# Side-chain swaps in a nanobody against a DUF2524 family protein

The starting design was a 122-residue nanobody that sat against a largely helical patch of a DUF2524 family protein from Bacillaceae, using its CDR2 and CDR3 loops. All structures and binding effects here are model predictions, and experiments might show something different.

Target sequence, possibly a single domain of the protein: MMAIYKQMDAMLSKVEETIAMARSEWEEGQKLEYYDQEEYSLLQQRINEVEDELSHLLRSTTPQQRVELERAQARLRQMQNAMILGQ

Starting nanobody: QVQLVESGGGLVQAGGSLRLSCAASGLTISDYAMGWFRQAPGKEREFVAAIFRSGLINYADSVKGRFTISRDNSKNTQYLQMNSLKPEDTAVYYCAAGRRSSLSRGSDADYWGQGTQVTVSS

Backbone model:
Amino acid sequence: MMAIYKQMDAMLSKVEETIAMARSEWEEGQKLEYYDQEEYSLLQQRINEVEDELSHLLRSTTPQQRVELERAQARLRQMQNAMILGQ
Amino acid sequence: QVQLVESGGGLVQAGGSLRLSCAASGLTISDYAMGWFRQAPGKEREFVAAIFRSGLINYADSVKGRFTISRDNSKNTQYLQMNSLKPEDTAVYYCAAGRRSSLSRGSDADYWGQGTQVTVSS
């Protein structure tokens, strides 16, 4: 139990950090009407990597454990979609 | 008016550690992609690490897991912690700042420091 809680906490922190970075660049790019293409591409790659890790962790959790992870997954996908549309 | 000043270089034995600092004046580092490059004798300057304005970090494959870039916006200074140093890491290390993209793709930065020598002996 303690190991899974630490894994879940670490995963949620990684998701929040990743979203924060992507949102920061997305918002700055909207304001400046310019995106740093290297950073944008690296952020999209990072989001994909984090989503894969999250999906892997979800397969090893019980339904009771999974609610917060599924919310995090939805937020990550929303950020992915925003970045694709802001292209 | 922009100045990037590296410090913390020196001689160290293989397996050792060094921490490089780059103090900036004339720009605010949180507005820039900040990076480190290095140039060994007889070789082209190569990308080492960058920290972007969003906080995203990228490393060259040759230093991943050994080097850590960071910044302290209140001191307007970025850092490169270099652990598990190898003789192949011997080079002059340069601080760089770019407001446009391309640091990790090897394009010229907008501003460069003068460099600090790192020598790793076996």

Residues are numbered sequentially along each chain, not by an antibody scheme. CDR2 made most of the contacts. Its Phe52 lay against the target's Glu38, Glu39 and Leu42, while Arg53 formed a salt bridge with Glu25 and rested on Glu28. Ser54 touched the target's Met21 and hydrogen-bonded to Glu39 through both backbone and side chain. Leu56 covered the target's Met21, Leu42 and Leu43, and Asn58 also reached Leu42.

In CDR3, Arg100 leaned on Tyr34 in a target loop. Leu103 and Ser104 made backbone hydrogen bonds to the target's Glu38, which also bonded to the Ser104 side chain.

## Trial 1: Arg53Lys

Swapping Arg53 for lysine in CDR2 was predicted to be harmful. The arginine had paired with the target's Glu25 and lain against Glu28, whereas the variant could not be placed with confidence. Lysine keeps the positive charge but lacks the broad guanidinium group, which may have mattered in these surroundings. The starting design remained the running best.

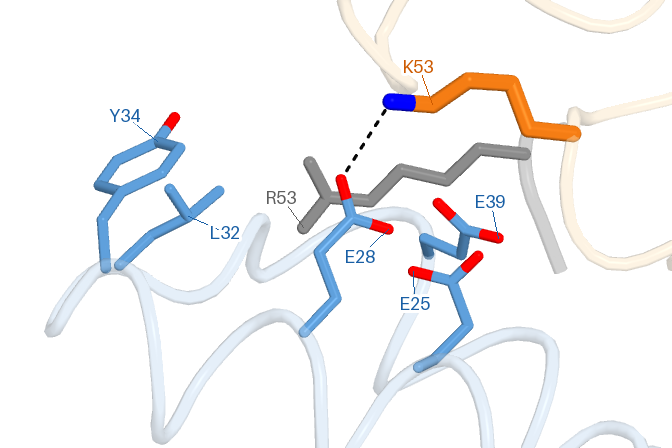
Arg53Lys near the target's Glu25, Glu28, Tyr34 and Glu39, with the old side chain in gray, the new one in orange and target residues in blue. Each close-up shows one of several predicted models, with close polar atoms joined by dashes; the description keeps to bonds found in a majority of the models.

## Trial 2: Ser102Gly

With Ser102Gly in CDR3, the nanobody was predicted to bind better. The serine had only grazed the target's Glu38, and the glycine brushed Asp36 and Glu38 just as lightly. Such faint contacts hardly explain the gain. Glycine can adopt backbone angles that other residues find costly, so it may have helped the loop settle. The swap was carried forward.

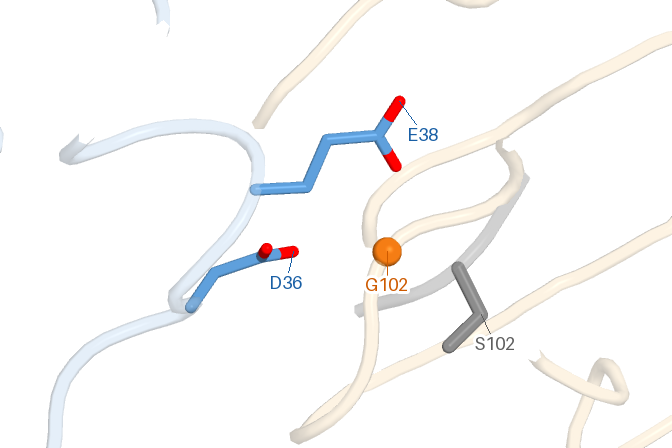
Ser102Gly with the target's Asp36 and Glu38.

## Trial 3: Phe52Tyr, Arg53Lys and Asn58Ile

Three CDR2 swaps, Phe52Tyr, Arg53Lys and Asn58Ile, were together predicted to be helpful. Tyr52 kept the ring's contacts with the target's Glu38, Glu39 and Leu42 and added a hydrogen bond to Glu38, as its hydroxyl allows. Ile58 met the target's Leu42 as asparagine had, but with a hydrocarbon side chain more suited to a leucine. The binder's Ile57 also gained a backbone hydrogen bond to the target's Arg46.

In the running best, Arg53 had bridged to the target's Glu25, touched Glu28 and hydrogen-bonded to Tyr34. Lys53 formed a salt bridge with Glu28 instead. Since lysine alone had been predicted to be harmful in trial 1, it either depended on its new surroundings or had a cost that the other swaps outweighed. No single swap could be credited, and all three were kept.

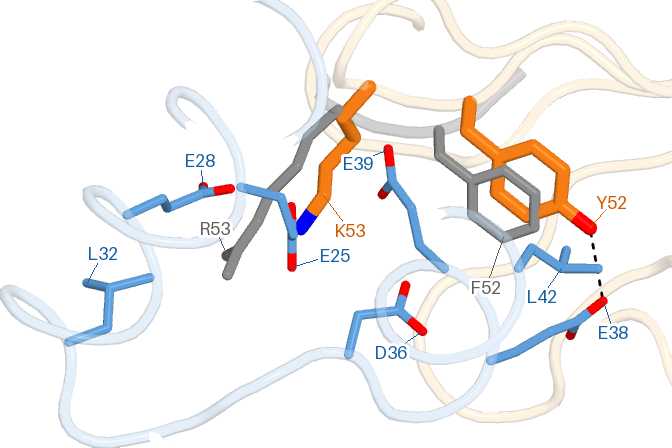
Arg53Lys and Phe52Tyr among the target's Glu25, Glu28, Glu38, Glu39 and Leu42.

## Trial 4: Ser104Gly

Ser104Gly, in CDR3, gave a design that was predicted to bind better. The serine had held the target's Glu38 through both backbone and side chain, and glycine kept only the backbone hydrogen bond. The hydroxyl's bond was apparently worth less than the room or backbone freedom that glycine offered. This became the running best.

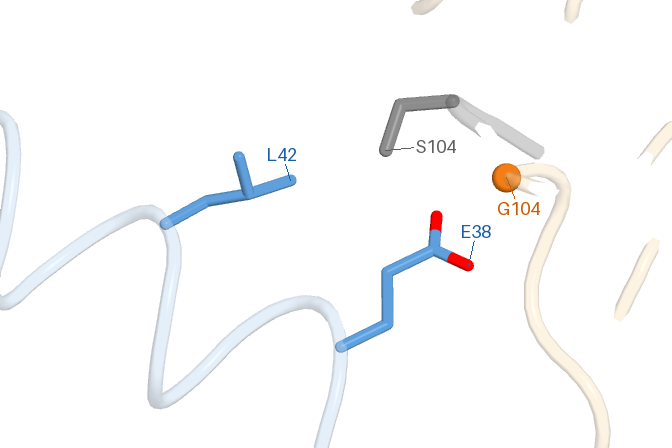
Ser104Gly beside the target's Glu38 and Leu42.

## Trial 5: Tyr52Trp, Ser54Lys and Gly104Pro

The combination of Tyr52Trp and Ser54Lys in CDR2 with Gly104Pro in CDR3 was predicted to be very harmful. No reliable binding position emerged for the variant. All three original residues had hydrogen-bonded to the target's Glu38 or Glu39. Tryptophan is bulkier than tyrosine and has no hydroxyl, lysine is far longer than serine, and proline lacks the backbone NH that a glutamate can accept a bond from. Any of these could have been responsible, and none was kept.

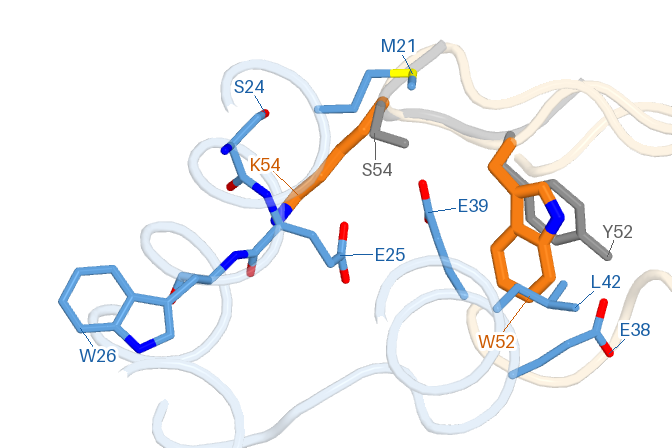
Tyr52Trp and Ser54Lys near the target's Met21, Glu25, Glu38, Glu39 and Leu42, with the variant laid onto the earlier design's pose.

## Trial 6: Gly104Thr

Threonine in place of CDR3's Gly104 was predicted to make binding much worse. Thr104 kept the backbone hydrogen bond to the target's Glu38 and restored a side-chain bond to it, and the binder's Arg100 regained contact with the target's Tyr34. The contacts therefore looked richer and did not explain the loss. With glycine favored over both serine and threonine, the likeliest reading was that a side chain here crowded or strained the loop. Gly104 stayed.

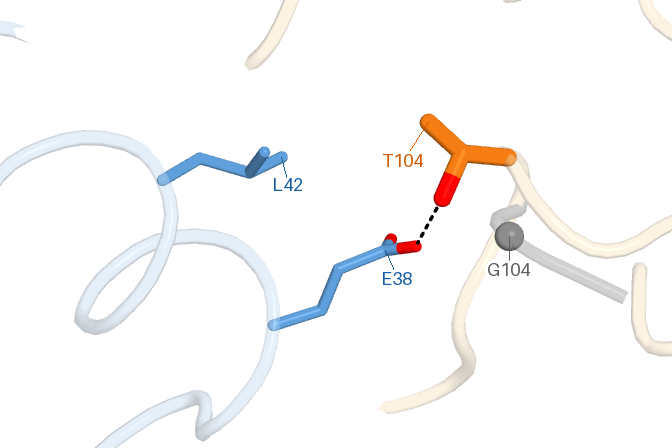
Gly104Thr beside the target's Glu38 and Leu42.

## Trial 7: Ser54Lys, Gly102Asn and Leu103Ile

A variant carrying Ser54Lys in CDR2 and Gly102Asn and Leu103Ile in CDR3 was predicted to bind much worse. Its placement on the target was uncertain. Before the swaps, Ser54 had engaged the target's Met21 and Glu39, Gly102 had skimmed Glu38, and the Leu103 backbone had bonded to Glu38. Ser54Lys was shared with trial 5, which made it a suspect, but asparagine and the β-branched isoleucine could equally have reshaped CDR3. The running best was unchanged.

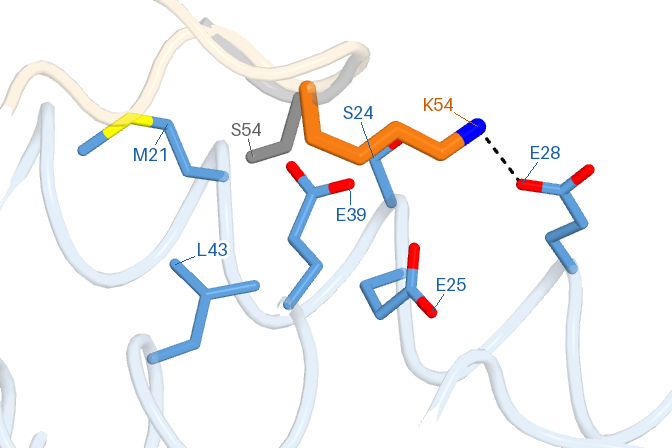
Ser54Lys among the target's Met21, Ser24, Glu25, Glu28, Glu39 and Leu43.

## Trial 8: Leu56Met

The CDR2 swap Leu56Met was predicted to be harmful. In the running best, leucine touched the target's Met21, Leu42, Leu43 and Arg46. Methionine kept the rest but lost Met21. Both side chains are hydrophobic, so shape probably made the difference, with the forked leucine spanning this patch better than a flexible, unbranched chain. Leucine was retained.

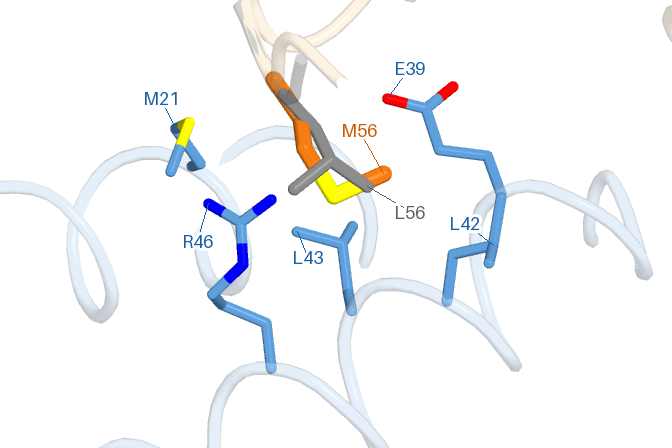
Leu56Met against the target's Met21, Glu39, Leu42, Leu43 and Arg46.

## Trial 9: Gly106Leu

Replacing Gly106 in CDR3 with leucine was predicted to be very harmful. Neither residue made lasting contact with the target, so the interface offered no direct explanation. The loop may have needed glycine's flexibility or small size to hold its shape. The swap was dropped.

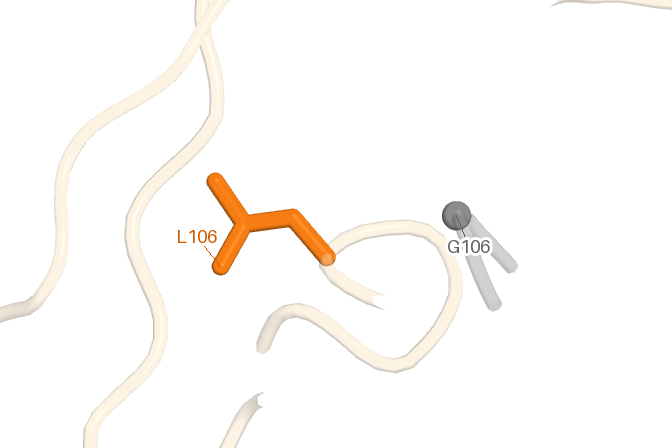
Gly106Leu, with the old binder laid onto the new pose and no target residue close enough to be drawn.

## Trial 10: Ser54Arg

With Ser54Arg in CDR2, the design was predicted to bind worse. Arginine kept the contact with the target's Met21 and the backbone bond to Glu39, and reached further to hydrogen-bond with Ser24 and form salt bridges with Glu25 and Glu28. However, the serine's side-chain bond to Glu39 disappeared, as did the salt bridge from the binder's Lys53 to Glu28. The neighboring positive charges seem to have competed for the same acidic patch. Ser54 stayed.

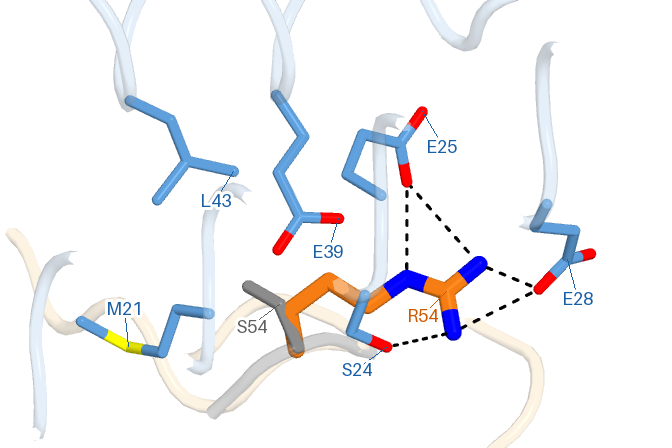
Ser54Arg among the target's Met21, Ser24, Glu25, Glu28, Glu39 and Leu43.

## Trial 11: Tyr52Ile

Tyr52Ile, in CDR2, was predicted to weaken binding greatly. Tyrosine had lain across the target's Glu38, Glu39 and Leu42 and hydrogen-bonded to Glu38, and without it the nanobody had no well-defined position. Isoleucine offers neither a flat ring nor a hydroxyl. Phenylalanine had supported the starting interface, so losing the ring was probably the larger problem. Tyrosine was kept.

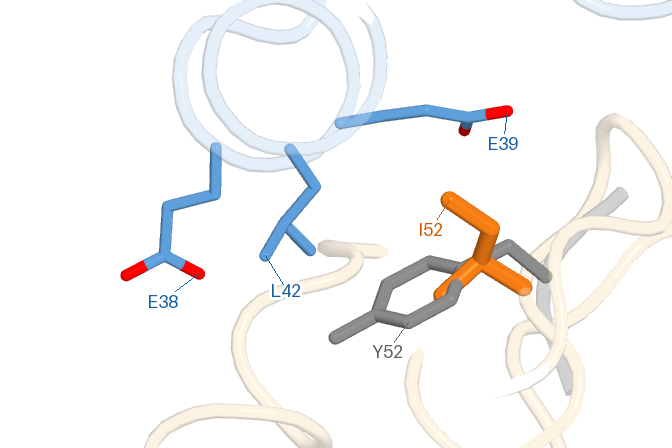
Tyr52Ile with the target's Glu38, Glu39 and Leu42.

## Trial 12: Leu103Gln

The Leu103Gln variant, altered in CDR3, was predicted to bind much worse. Leucine's backbone hydrogen bond to the target's Glu38 gave way to a glancing contact. The effect spread to CDR2, where Tyr52 no longer rested on the target's Glu38 and Leu56 lost Arg46. Glutamine has the same backbone groups, so the leucine side chain had probably been helping to position the loop. The swap was not kept.

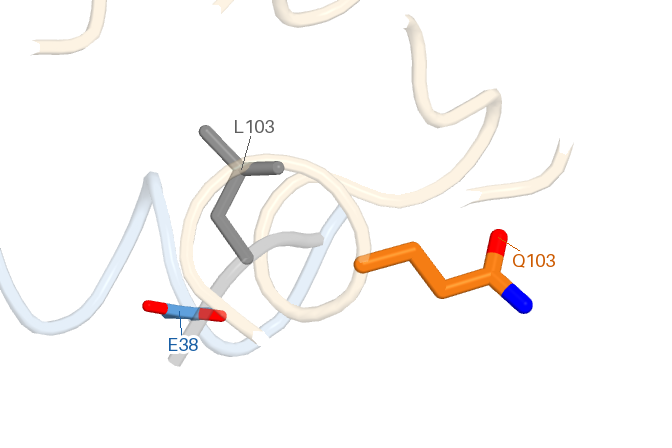
Leu103Gln beside the target's Glu38.

## Trial 13: Asp108Ser

Changing CDR3's Asp108 to serine was predicted to be helpful. Neither residue touched the target consistently, although the binder's Arg100 regained its contact with the target's Tyr34. That contact had also appeared in trial 6, so it was no guarantee of improvement. Removing a negative charge may have eased repulsion from this acidic surface, or let the loop shift. Ser108 joined the running best.

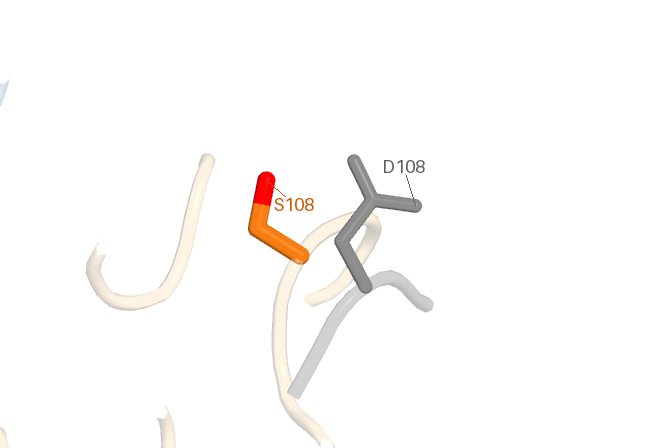
Asp108Ser, with no target residue close enough to be drawn.

## Trial 14: Ile57Thr

For Ile57Thr in CDR2, the prediction was much worse binding. Threonine preserved the backbone hydrogen bond to the target's Arg46, but the binder's Lys53 lost the salt bridge to Glu25 and the backbone bond to Glu39 that it had made in the running best. Threonine is branched like isoleucine but smaller and more polar, which suggested that hydrophobic bulk here supported the shape of CDR2. Ile57 remained.

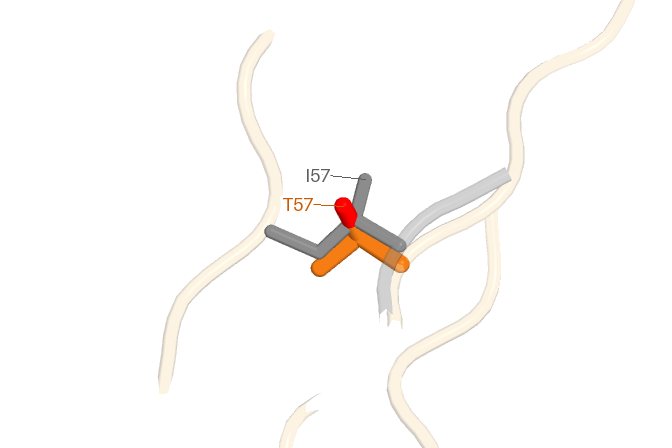
Ile57Thr, with no target residue near enough to be shown.

## Trial 15: Arg99Asn

Arg99Asn, in CDR3, was predicted to be very harmful. The arginine had no persistent target contact, yet the variant could not be positioned reliably. The contacts left this unexplained. Arg99 may have braced the loop or contributed long-range attraction to the target's glutamates, and it was retained.

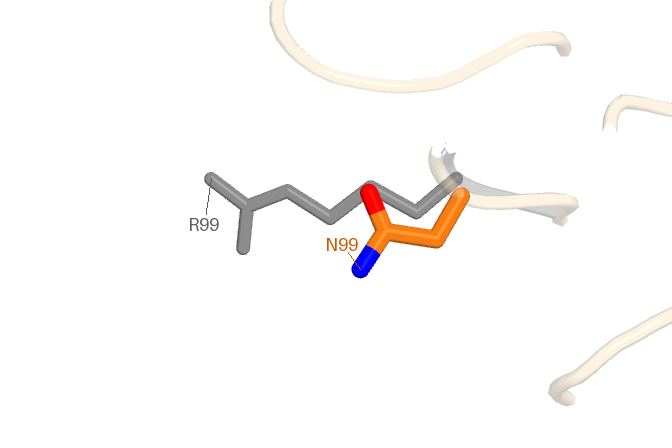
Arg99Asn, with the variant laid onto the earlier design's pose and no target residue close enough to be drawn.

## Trial 16: Arg100Thr, Gly102Lys and Gly104Arg

Together, the CDR3 swaps Arg100Thr, Gly102Lys and Gly104Arg were predicted to make the nanobody bind much worse. Arg100 had rested on the target's Tyr34, Gly102 had just reached Glu38, and the Gly104 backbone had bonded to Glu38. The variant found no dependable arrangement on the target. Positive charges near a glutamate might look attractive, but long side chains replacing glycines could have distorted the loop. The effects could not be separated, and none of the swaps was kept.

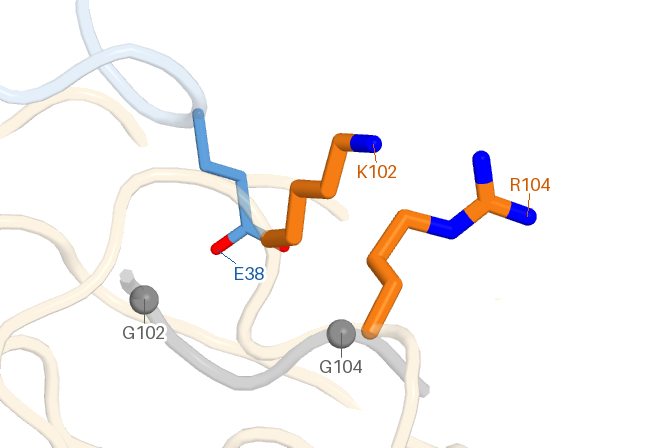
Gly104Arg and Gly102Lys near the target's Glu38, with the variant laid onto the earlier design's pose.

## The final design and what the target favors

The best design overall came from trial 13 and carried Phe52Tyr, Arg53Lys, Asn58Ile, Ser102Gly, Ser104Gly and Asp108Ser. It was predicted to bind much better than the start, with moderate confidence in the modelled interface.

Final nanobody: QVQLVESGGGLVQAGGSLRLSCAASGLTISDYAMGWFRQAPGKEREFVAAIYKSGLIIYADSVKGRFTISRDNSKNTQYLQMNSLKPEDTAVYYCAAGRRSGLGRGSSADYWGQGTQVTVSS

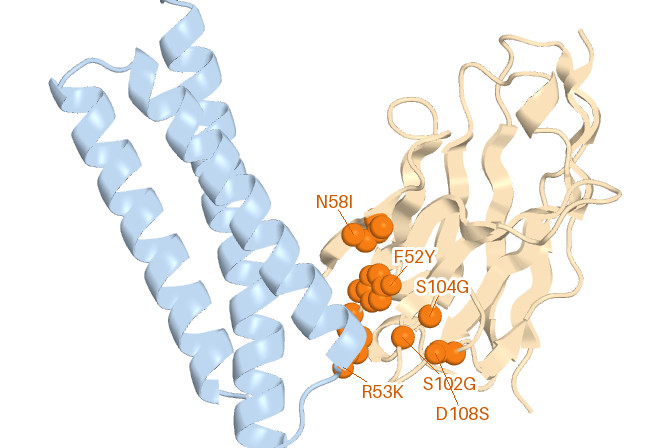
The whole final complex, with the target in pale blue, the binder in pale orange and side chains that differ from the start as orange spheres.

The predictions favored a CDR2 matched to both the acidic and the hydrophobic parts of the site. Tyrosine at binder position 52 lay across the target's Glu38, Glu39 and Leu42, and a small serine at 54 bonded to Glu39. A positive residue at 53 met the acidic patch, with lysine finally reaching Glu25, Glu28 and Asp36, though it was only favored alongside Tyr52 and Ile58. The binder's Leu56 and Ile58 covered the hydrophobic patch around the target's Leu42, while Ile57 bonded to Arg46 through its backbone and seemed to support the loop.

In CDR3, the predictions favored backbone hydrogen bonds from Leu103 and Gly104 to the target's Glu38, with Arg100 against Tyr34. Away from close contact, they favored glycine at 102 and 106, arginine at 99 and serine over aspartate at 108. They argued against losing the ring at 52, replacing leucine with methionine at 56, putting polar residues at 57 or 103, and adding a long basic side chain at 54 or bulk at 104 and 106, even where a swap brought extra hydrogen bonds or salt bridges.